The target is an ESAT-6-like protein from Mycobacteriales.

Target sequence: MAKFSVSPDDLAGASRDVRESADRLDDHVRALSARVEALLSGGWRGQAADAFRKDWQEWLDGAHNVIGGLDTTSTLLAHNGRSYAERESANAQELGRAGGPLNI

Starting minibinder: MEELLELVKELSAEAEDTEDREEYYEMLEKMIEKYEELADDDDAGFFFSPGFSVAMDEADDPETAKEIFEIVALLIEITLQIRELKDEIEDD

Predicted complex (target, then binder):
């Protein structure tokens, strides 16, 4: 839990790391989904197959929700890093403006 | 969570050495029980044991049982990757 100043580069780096992780998870989920679909299409039928399909769908929905949330988090990290840097620049300029001509 | 990942790896290696439907069922139950012990509010709602246990119990042939085991092992591995990533985000 950081209460100190956080660098914009740290937030941009975290944003990219989260995005890469989300993409990797999505690839894993797609590969697994292809395998599950092959199992279910291979003639396996009945109440057991229906129960498996139901649990699989619930897991898949949860996984997609998390992947979507990671994408949102990555976006927020990128925006927060940029917004934070812009606010610090604006505040510094306003302070200098109130003091009259800047020492150069 | 490292305990569960190690269990999954050990059972997956053991699964390659067996063709016994009953052993796949026992290994699946071990993974699910361990997962449920560790699953909490932080598991993001990945609760999946009833349907997978029913599917394994009804699988008559070892090939279907092995495939169900491998799918559940992969489900657990991906879920652990998600939790690890969530923990990294919370530390930031």
């Amino acid at each position: 839990m950081a209460k100190f100043s956080v660098s914009p580069d740290d937030l941009a780096g975290a944003s990219r790391d989260v995005r890469e992780s989300a993409d990797r998870l999505d690839d894993h989920v797609r590969a697994l989904s292809a395998r599950v679909e092959a199992l279910l299409s291979g003639g396996w039928r009945g109440q057991a197959a229906d129960a498996f399909r139901k649990d699989w769908q619930e897991w898949l929905d949860g996984a997609h929700n998390v992947i979507g949330g990671l994408d949102t988090t990555s976006t927020l990290l990128a925006h927060n890093g940029r917004s934070y840097a812009e606010r610090e620049s604006a505040n510094a300029q306003e302070l200098g403006r109130a003091g009259g001509p800047l020492n150069i | 969570m490292e305990e569960l990942l190690e269990l999954v790896k050990e059972l997956s290696a053991e699964a390659e050495d067996t063709e016994d439907r009953e052993e796949y069922y026992e290994m699946l139950e071990k993974m699910i029980e361990k997962y449920e012990e560790l699953a909490d509010d932080d598991d993001a709602g990945f609760f999946f044991s009833p349907g997978f246990s029913v599917a394994m119990d009804e699988a008559d042939d070892p090939e279907t049982a092995k495939e169900i085991f491998e799918i559940v092992a992969l489900l657990i591995e991906i879920t652990l990757q998600i939790r690890e990533l969530k923990d990294e985000i919370e530390d930031d």

All structures and binding effects here are computed rather than measured, so they may be mistaken.

Trial 1 made the binder mutations S49N, Q81L and L85N. S49 had grazed target D55, Q81 had brushed target L25 and H28, and L85 had rested on target S21 and L70. Predicted binding was essentially unchanged, so the starting design remained the template. L81 leaned on L25, while N85 hydrogen-bonded to S21 and reached L25 and L70, suggesting that this spot tolerated a polar group.

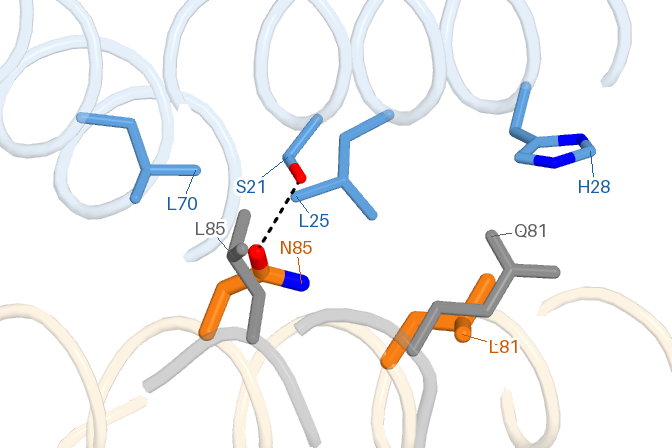
L85N and Q81L near target S21, L25, H28 and L70, with old side chains gray, new ones orange and target residues blue. Dashes in these pictures mark polar contacts in a single prediction; the text goes by what most predictions agree on, which may be fewer bonds.

Trial 2 combined F46L, S49G, T64I and L85I. On the target, F46 had covered W59 and G62, S49 and T64 had skimmed D55 and L39 respectively, and L85 had met S21 and L70. The modelled interface improved, and this became the template. L46 added target A63, I64 found W44, and I85 added L25. Broader nonpolar contact probably helped, though no single mutation could be credited.

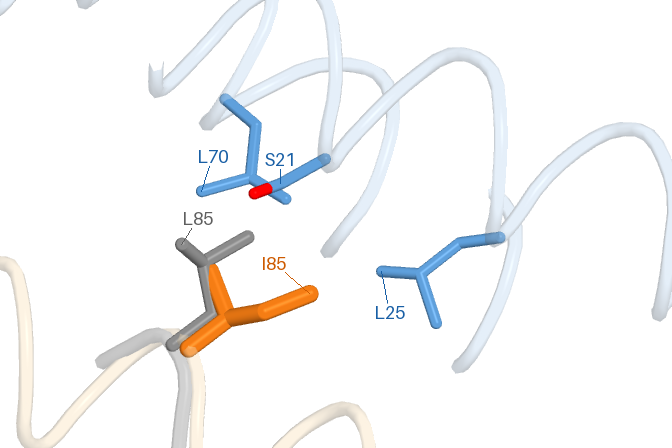
L85I with target S21, L25 and L70.

Trial 3 tried I71F, T79M and I85S. I71 had nestled among target L32, R35, V36, L39 and F52, T79 had hydrogen-bonded to W59, and I85 had touched S21, L25 and L70. The result was a poorer predicted binder. F71 traded R35 and L39 for W56, M79 touched W59 without the hydrogen bond, and S85 held only a hydrogen bond to S21. Any of these losses could have contributed.

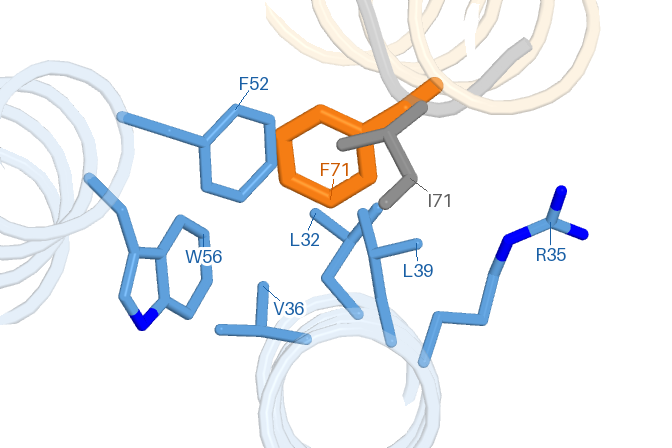
I71F among target L32, R35, V36, L39, F52 and W56.

In trial 4 came E67F, I78K and E88T. E67 had formed a salt bridge with target R35 and touched L39, I78 had lain against H28, V29, L32 and W59, and E88 had no lasting partner. The modelled interface deteriorated. F67 kept only L39, and K78 lost V29 and L32. Removing a charge pair while putting lysine in a greasy patch was the likely cost.

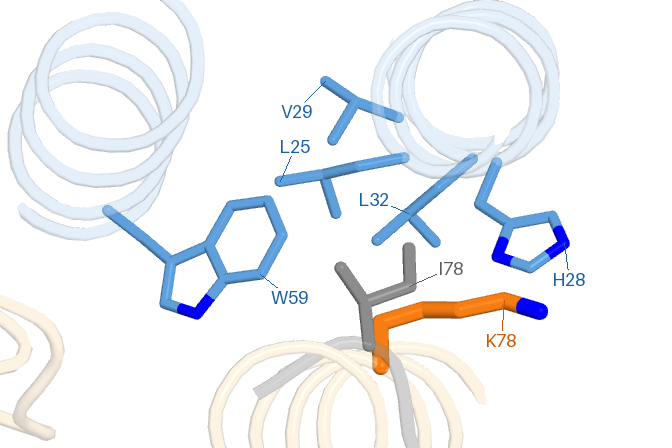
I78K beside target L25, H28, V29, L32 and W59.

Trial 5 introduced A44G, F48M and V54D, where A44 had grazed target V66, F48 had rested on W59 and V54 on A51. Predicted binding held level, and the template stayed. G44 and D54 only skimmed the target and M48 made no stable contact, so the original contacts were probably minor.

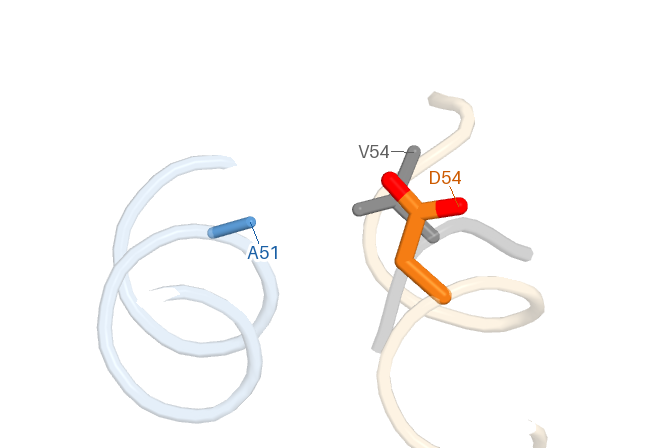
V54D near target A51.

Trial 6 tested A55I, I68V and I89V. Both A55 and I68 had contacted target W44 and F52, while I89 had met V18. The modelled interface was no better or worse, and the mutations were dropped. I55 moved to target A48, V68 kept both aromatics, and V89 made only glancing contacts. Valine seemed sufficient at 68.

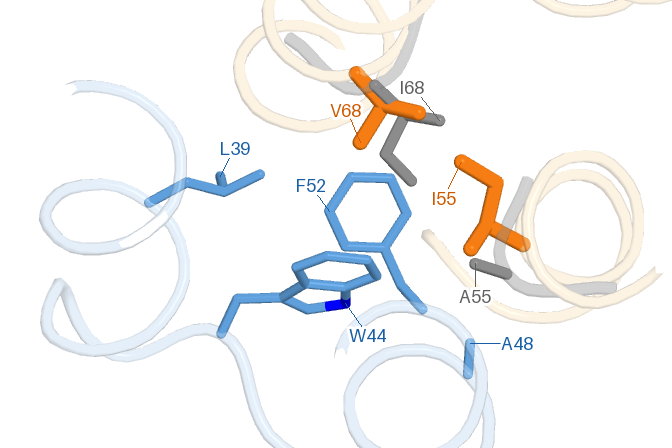
A55I and I68V with target L39, W44, A48 and F52.

Trial 7 brought F48M, L74K and I78Y. Their predecessors had touched, in turn, target W59, target L32, and the patch of H28, V29, L32 and W59. This was a comparable predicted binder and left the template in place. M48 only grazed W59, K74 still reached L32, and Y78 kept everything but V29. Unlike lysine at 78, tyrosine preserved the L32 contact, which may explain its tolerance.

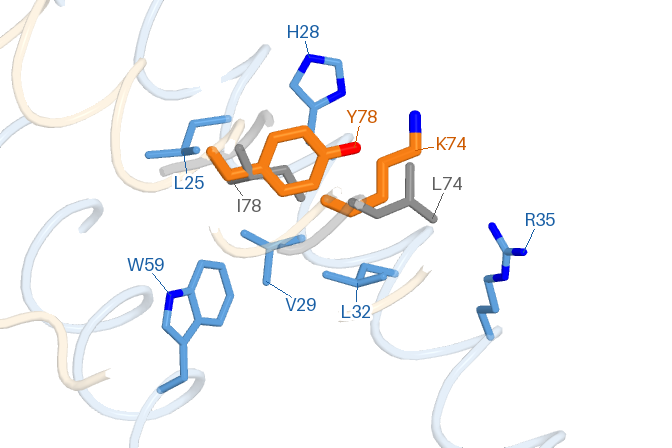
I78Y and L74K near target L25, H28, V29, L32, R35 and W59.

Trial 8 made A44F, A55G and L75F. A44 had brushed target V66, A55 had sat against W44 and F52, and L75 against L32, W56 and W59. Here the modelled interface deteriorated. F44 gained a firmer contact with V66 and F75 kept its partners, but G55 hardly reached the target and binder T79 lost its hydrogen bond to W59. Crowding at 75, or glycine loosening a helix, could have been responsible.

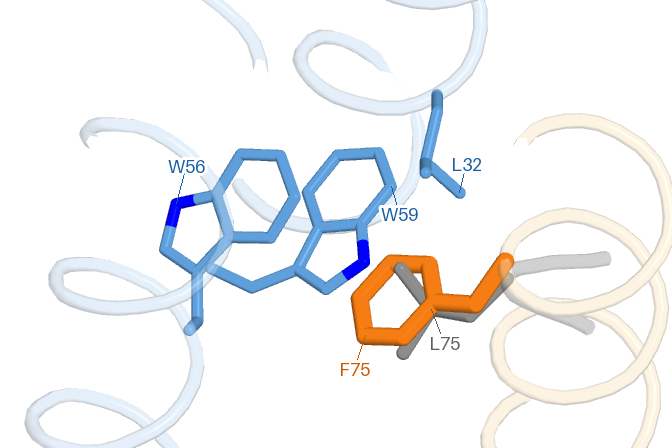
L75F against target L32, W56 and W59.

Trial 9 paired M1L and F47Y with I82M. M1 had no regular target contact, F47 had skimmed target E58 and W59, and I82 had touched L25 and V66. The variant was a poorer predicted binder. M82 added target A63 and I67, while binder I71 lost L39 and the other two positions behaved as before. The contacts offered no clear explanation.

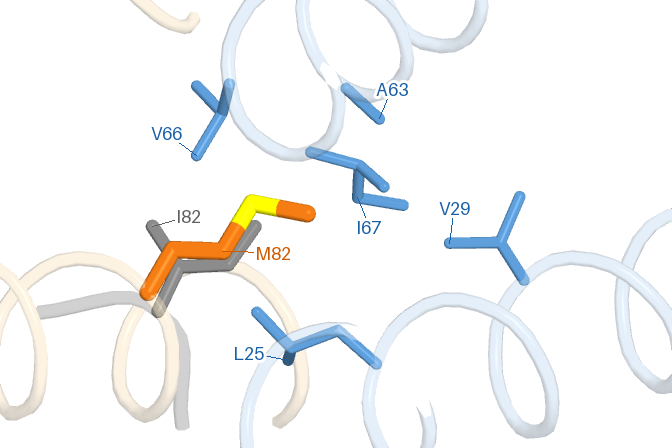
I82M with target L25, V29, A63, V66 and I67.

Trial 10 applied G45K, F47G, I64T and E70K. G45 had grazed target G62 and F47 had grazed E58 and W59, while I64 had leaned on W44 and E70 had formed a salt bridge with R35. Predicted binding scarcely moved, so the template was retained. K45 and G47 had little or no contact, T64 lost W44, and K70 placed a positive charge near R35. Apparently neither the I64 contact nor this salt bridge was essential.

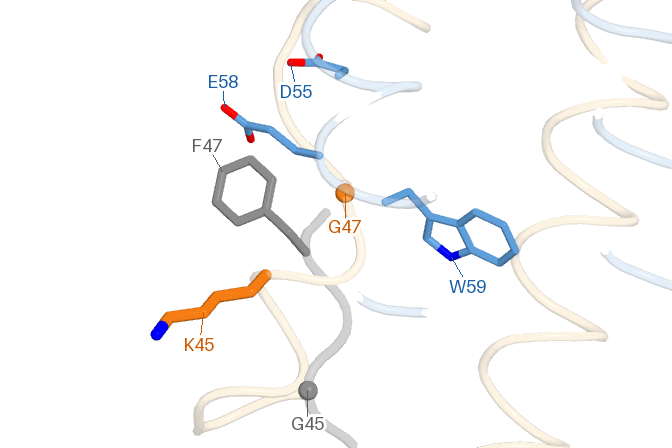
F47G and G45K near target D55, E58 and W59.

Trial 11 involved G49F, L74M and D92N. G49 and D92 had lightly touched target D55 and A14 respectively, and L74 had rested on L32. The modelled interface stayed much the same, as did the template. M74 added R35, F49 still only skimmed D55, and N92 had no steady partner. Binder F48 lost W59, perhaps offsetting the gain.

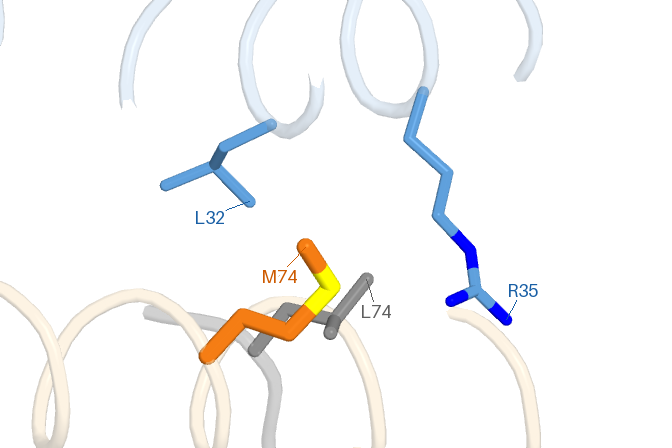
L74M beside target L32 and R35.

Trial 12 combined F48L, P50Q, I71Q and I85R. F48 had met target W59, P50 had brushed D55, I71 had occupied the pocket around L32, V36 and F52, and I85 had touched S21, L25 and L70. It was an equivalent predicted binder and was not adopted. The binder shifted position: L48 spread over target F52, D55, W56 and W59, Q71 hydrogen-bonded to the R35 backbone, and R85 approached the like-charged R24. Binder L46 lost W59, G62 and A63. The rearrangement may have balanced gains against losses.

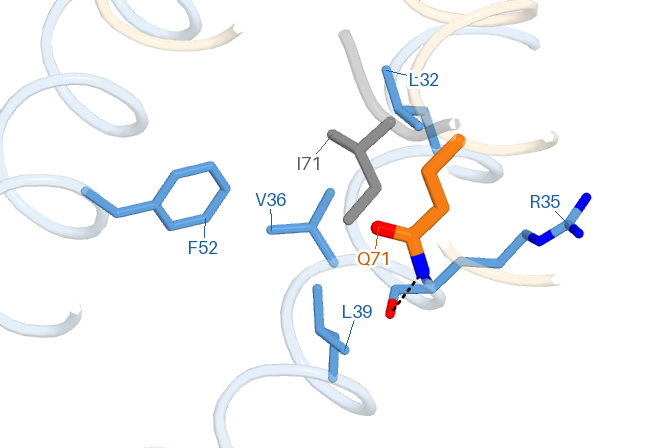
I71Q among target L32, R35, V36, L39 and F52.

Trial 13 tried E58P, E67Q and I82V. Binder E58 had contacted target A48, E67 had paired with R35 and touched L39, and I82 had bridged L25 and V66. The modelled interface deteriorated. P58 lost its contact, Q67 kept only L39, and V82 only L25. As in trial 4, the salt bridge from 67 was gone, though a helix-disrupting proline was another plausible cause.

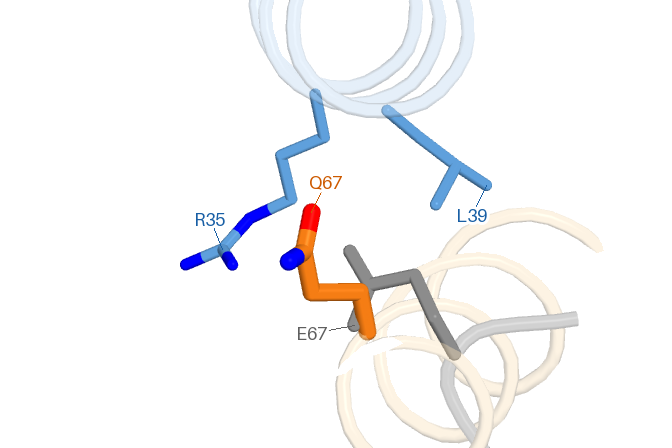
E67Q near target R35 and L39.

Trial 14 made I71L, I78K and D92G. I71 had contacted target L32, R35, V36, L39 and F52, I78 had covered H28, V29, L32 and W59, and D92 had grazed A14. A poorer predicted binder resulted. L71 lost L39. K78 hydrogen-bonded to H28, but binder Q81 lost its own bond there, and the lysine again gave up V29 and L32. That repetition suggested lysine suited this patch badly.

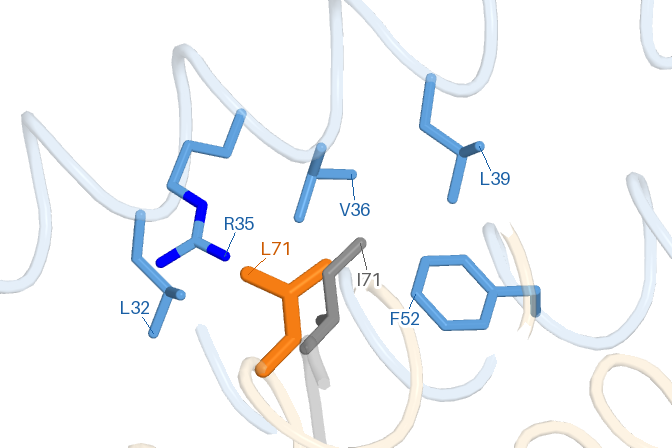
I71L with target L32, R35, V36, L39 and F52.

Trial 15 introduced V54Y, L75A and I82M. V54 had rested on target A51, L75 on L32, W56 and W59, and I82 on L25 and V66. This was a better predicted binder and became the template. Y54 kept A51 and hydrogen-bonded to Q47, A75 retained only W59, and M82 again added A63 and I67. Binder L46 gained target V66, binder A59 gained W44, and I71 exchanged L39 for W56. Since I82M had also appeared in the poorer trial 9, context probably mattered, with the smaller A75 perhaps letting the helix settle.

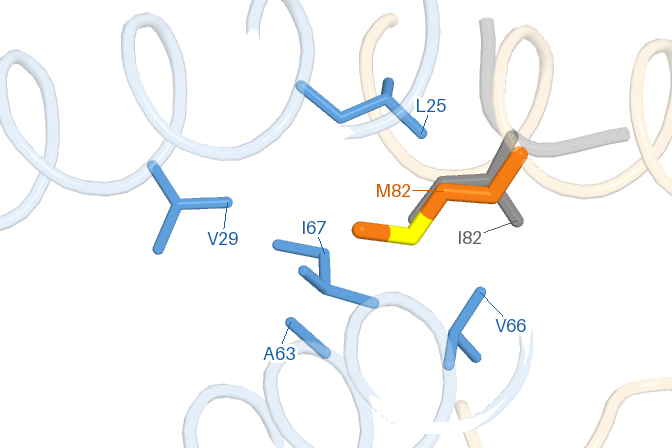
I82M among target L25, V29, A63, V66 and I67.

Trial 16 tested A44L, K86V and D92N. A44 had skimmed target G62 and V66, while K86 and D92 had no persistent partners. The modelled interface improved, and all three were carried forward. L44 lay against V66, V86 brushed L70, and N92 remained free. Extra nonpolar cover may have helped, though evidently bulk alone was insufficient, as F44 had also reached V66 in the poorer trial 8.

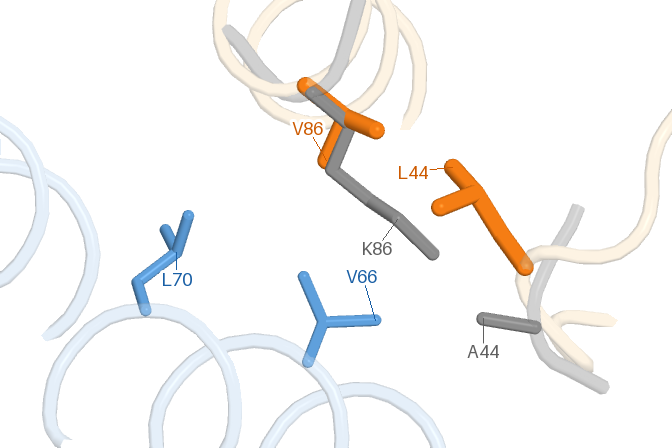
A44L and K86V near target V66 and L70.

Trial 17 brought I68M, E70K and I71A. I68 had touched target W44 and F52, E70 had paired with R35, and I71 had filled the space among L32, R35, V36, F52 and W56. The variant was a poorer predicted binder. M68 kept its partners, K70 faced the like-charged R35, and A71 hardly reached the pocket walls. With E70K tolerated in trial 10, the emptied pocket was the likelier culprit.

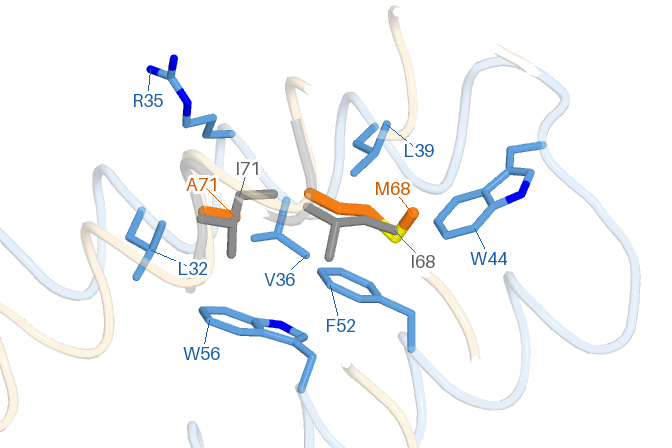
I71A and I68M with target L32, R35, V36, L39, W44, F52 and W56.

Trial 18 combined L44W, F48L, I68M and L74H. L44 had contacted target V66, F48 had met W59, I68 had touched W44 and F52, and L74 had rested on L32. The modelled interface deteriorated. Tryptophan at binder position 44 lost V66, whereas the others kept their partners and H74 added a hydrogen bond to R35. As in the other I68M variant, binder A59 lost target W44, so either that or the missing V66 contact may have mattered.

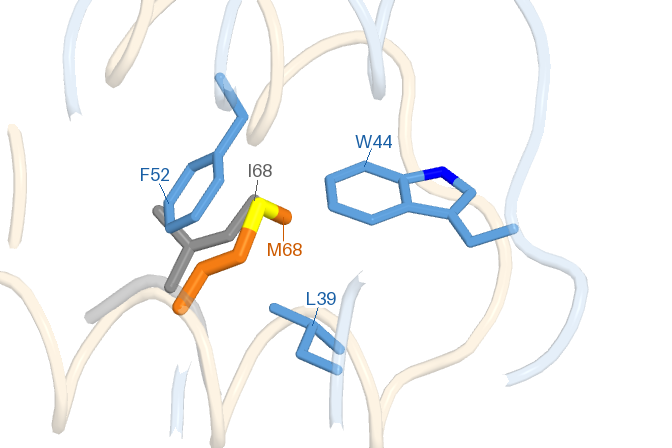
I68M near target L39, W44 and F52.

The best design came from trial 16 and was a far better predicted binder than the start, with a confidently modelled interface. It carried A44L, F46L, S49G, V54Y, T64I, L75A, I82M, L85I, K86V and D92N.

Final sequence: MEELLELVKELSAEAEDTEDREEYYEMLEKMIEKYEELADDDDLGLFFGPGFSYAMDEADDPEIAKEIFEIVALAIEITLQMREIVDEIEDN

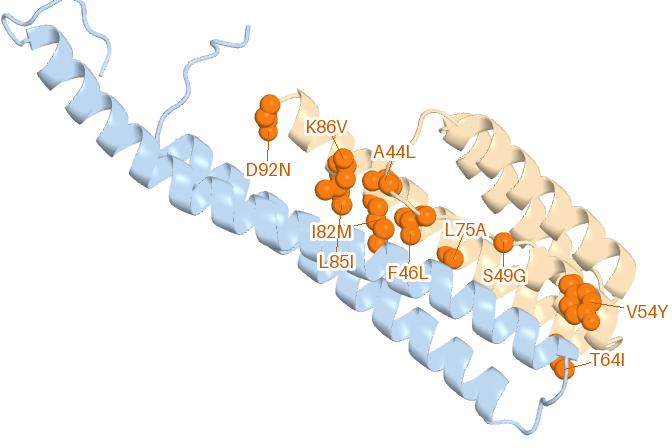
The final complex, with the target pale blue, the binder pale orange and side chains that differ from the start as orange spheres.

For this target, the predictions favor a largely nonpolar binder face, with the caveat that every mutation was tested alongside others. Its core was I71 against target L32, V36, F52 and W56, and I78 against V29, L32 and W59. Methionine at 82, accompanied by a small residue at 75, reached target L25, A63, V66 and I67, while I85 extended the face to L70. Binder F52, A55 and I68 met the aromatic patch around target W44 and F52, and leucines at 44 and 46 covered V66.

Among polar contacts, the predictions favor keeping E67 paired with target R35, with the E70 bridge appearing more dispensable. The best design also had hydrogen bonds from Y54 to target Q47, the G51 backbone to D55, T79 to W59 and Q81 to H28. They argue against lysine at 78, removing the charge at 67 and shrinking 71 to alanine, and more tentatively against methionine at 68, glycine at 55, proline at 58 and large aromatics at 44, 71 or 75.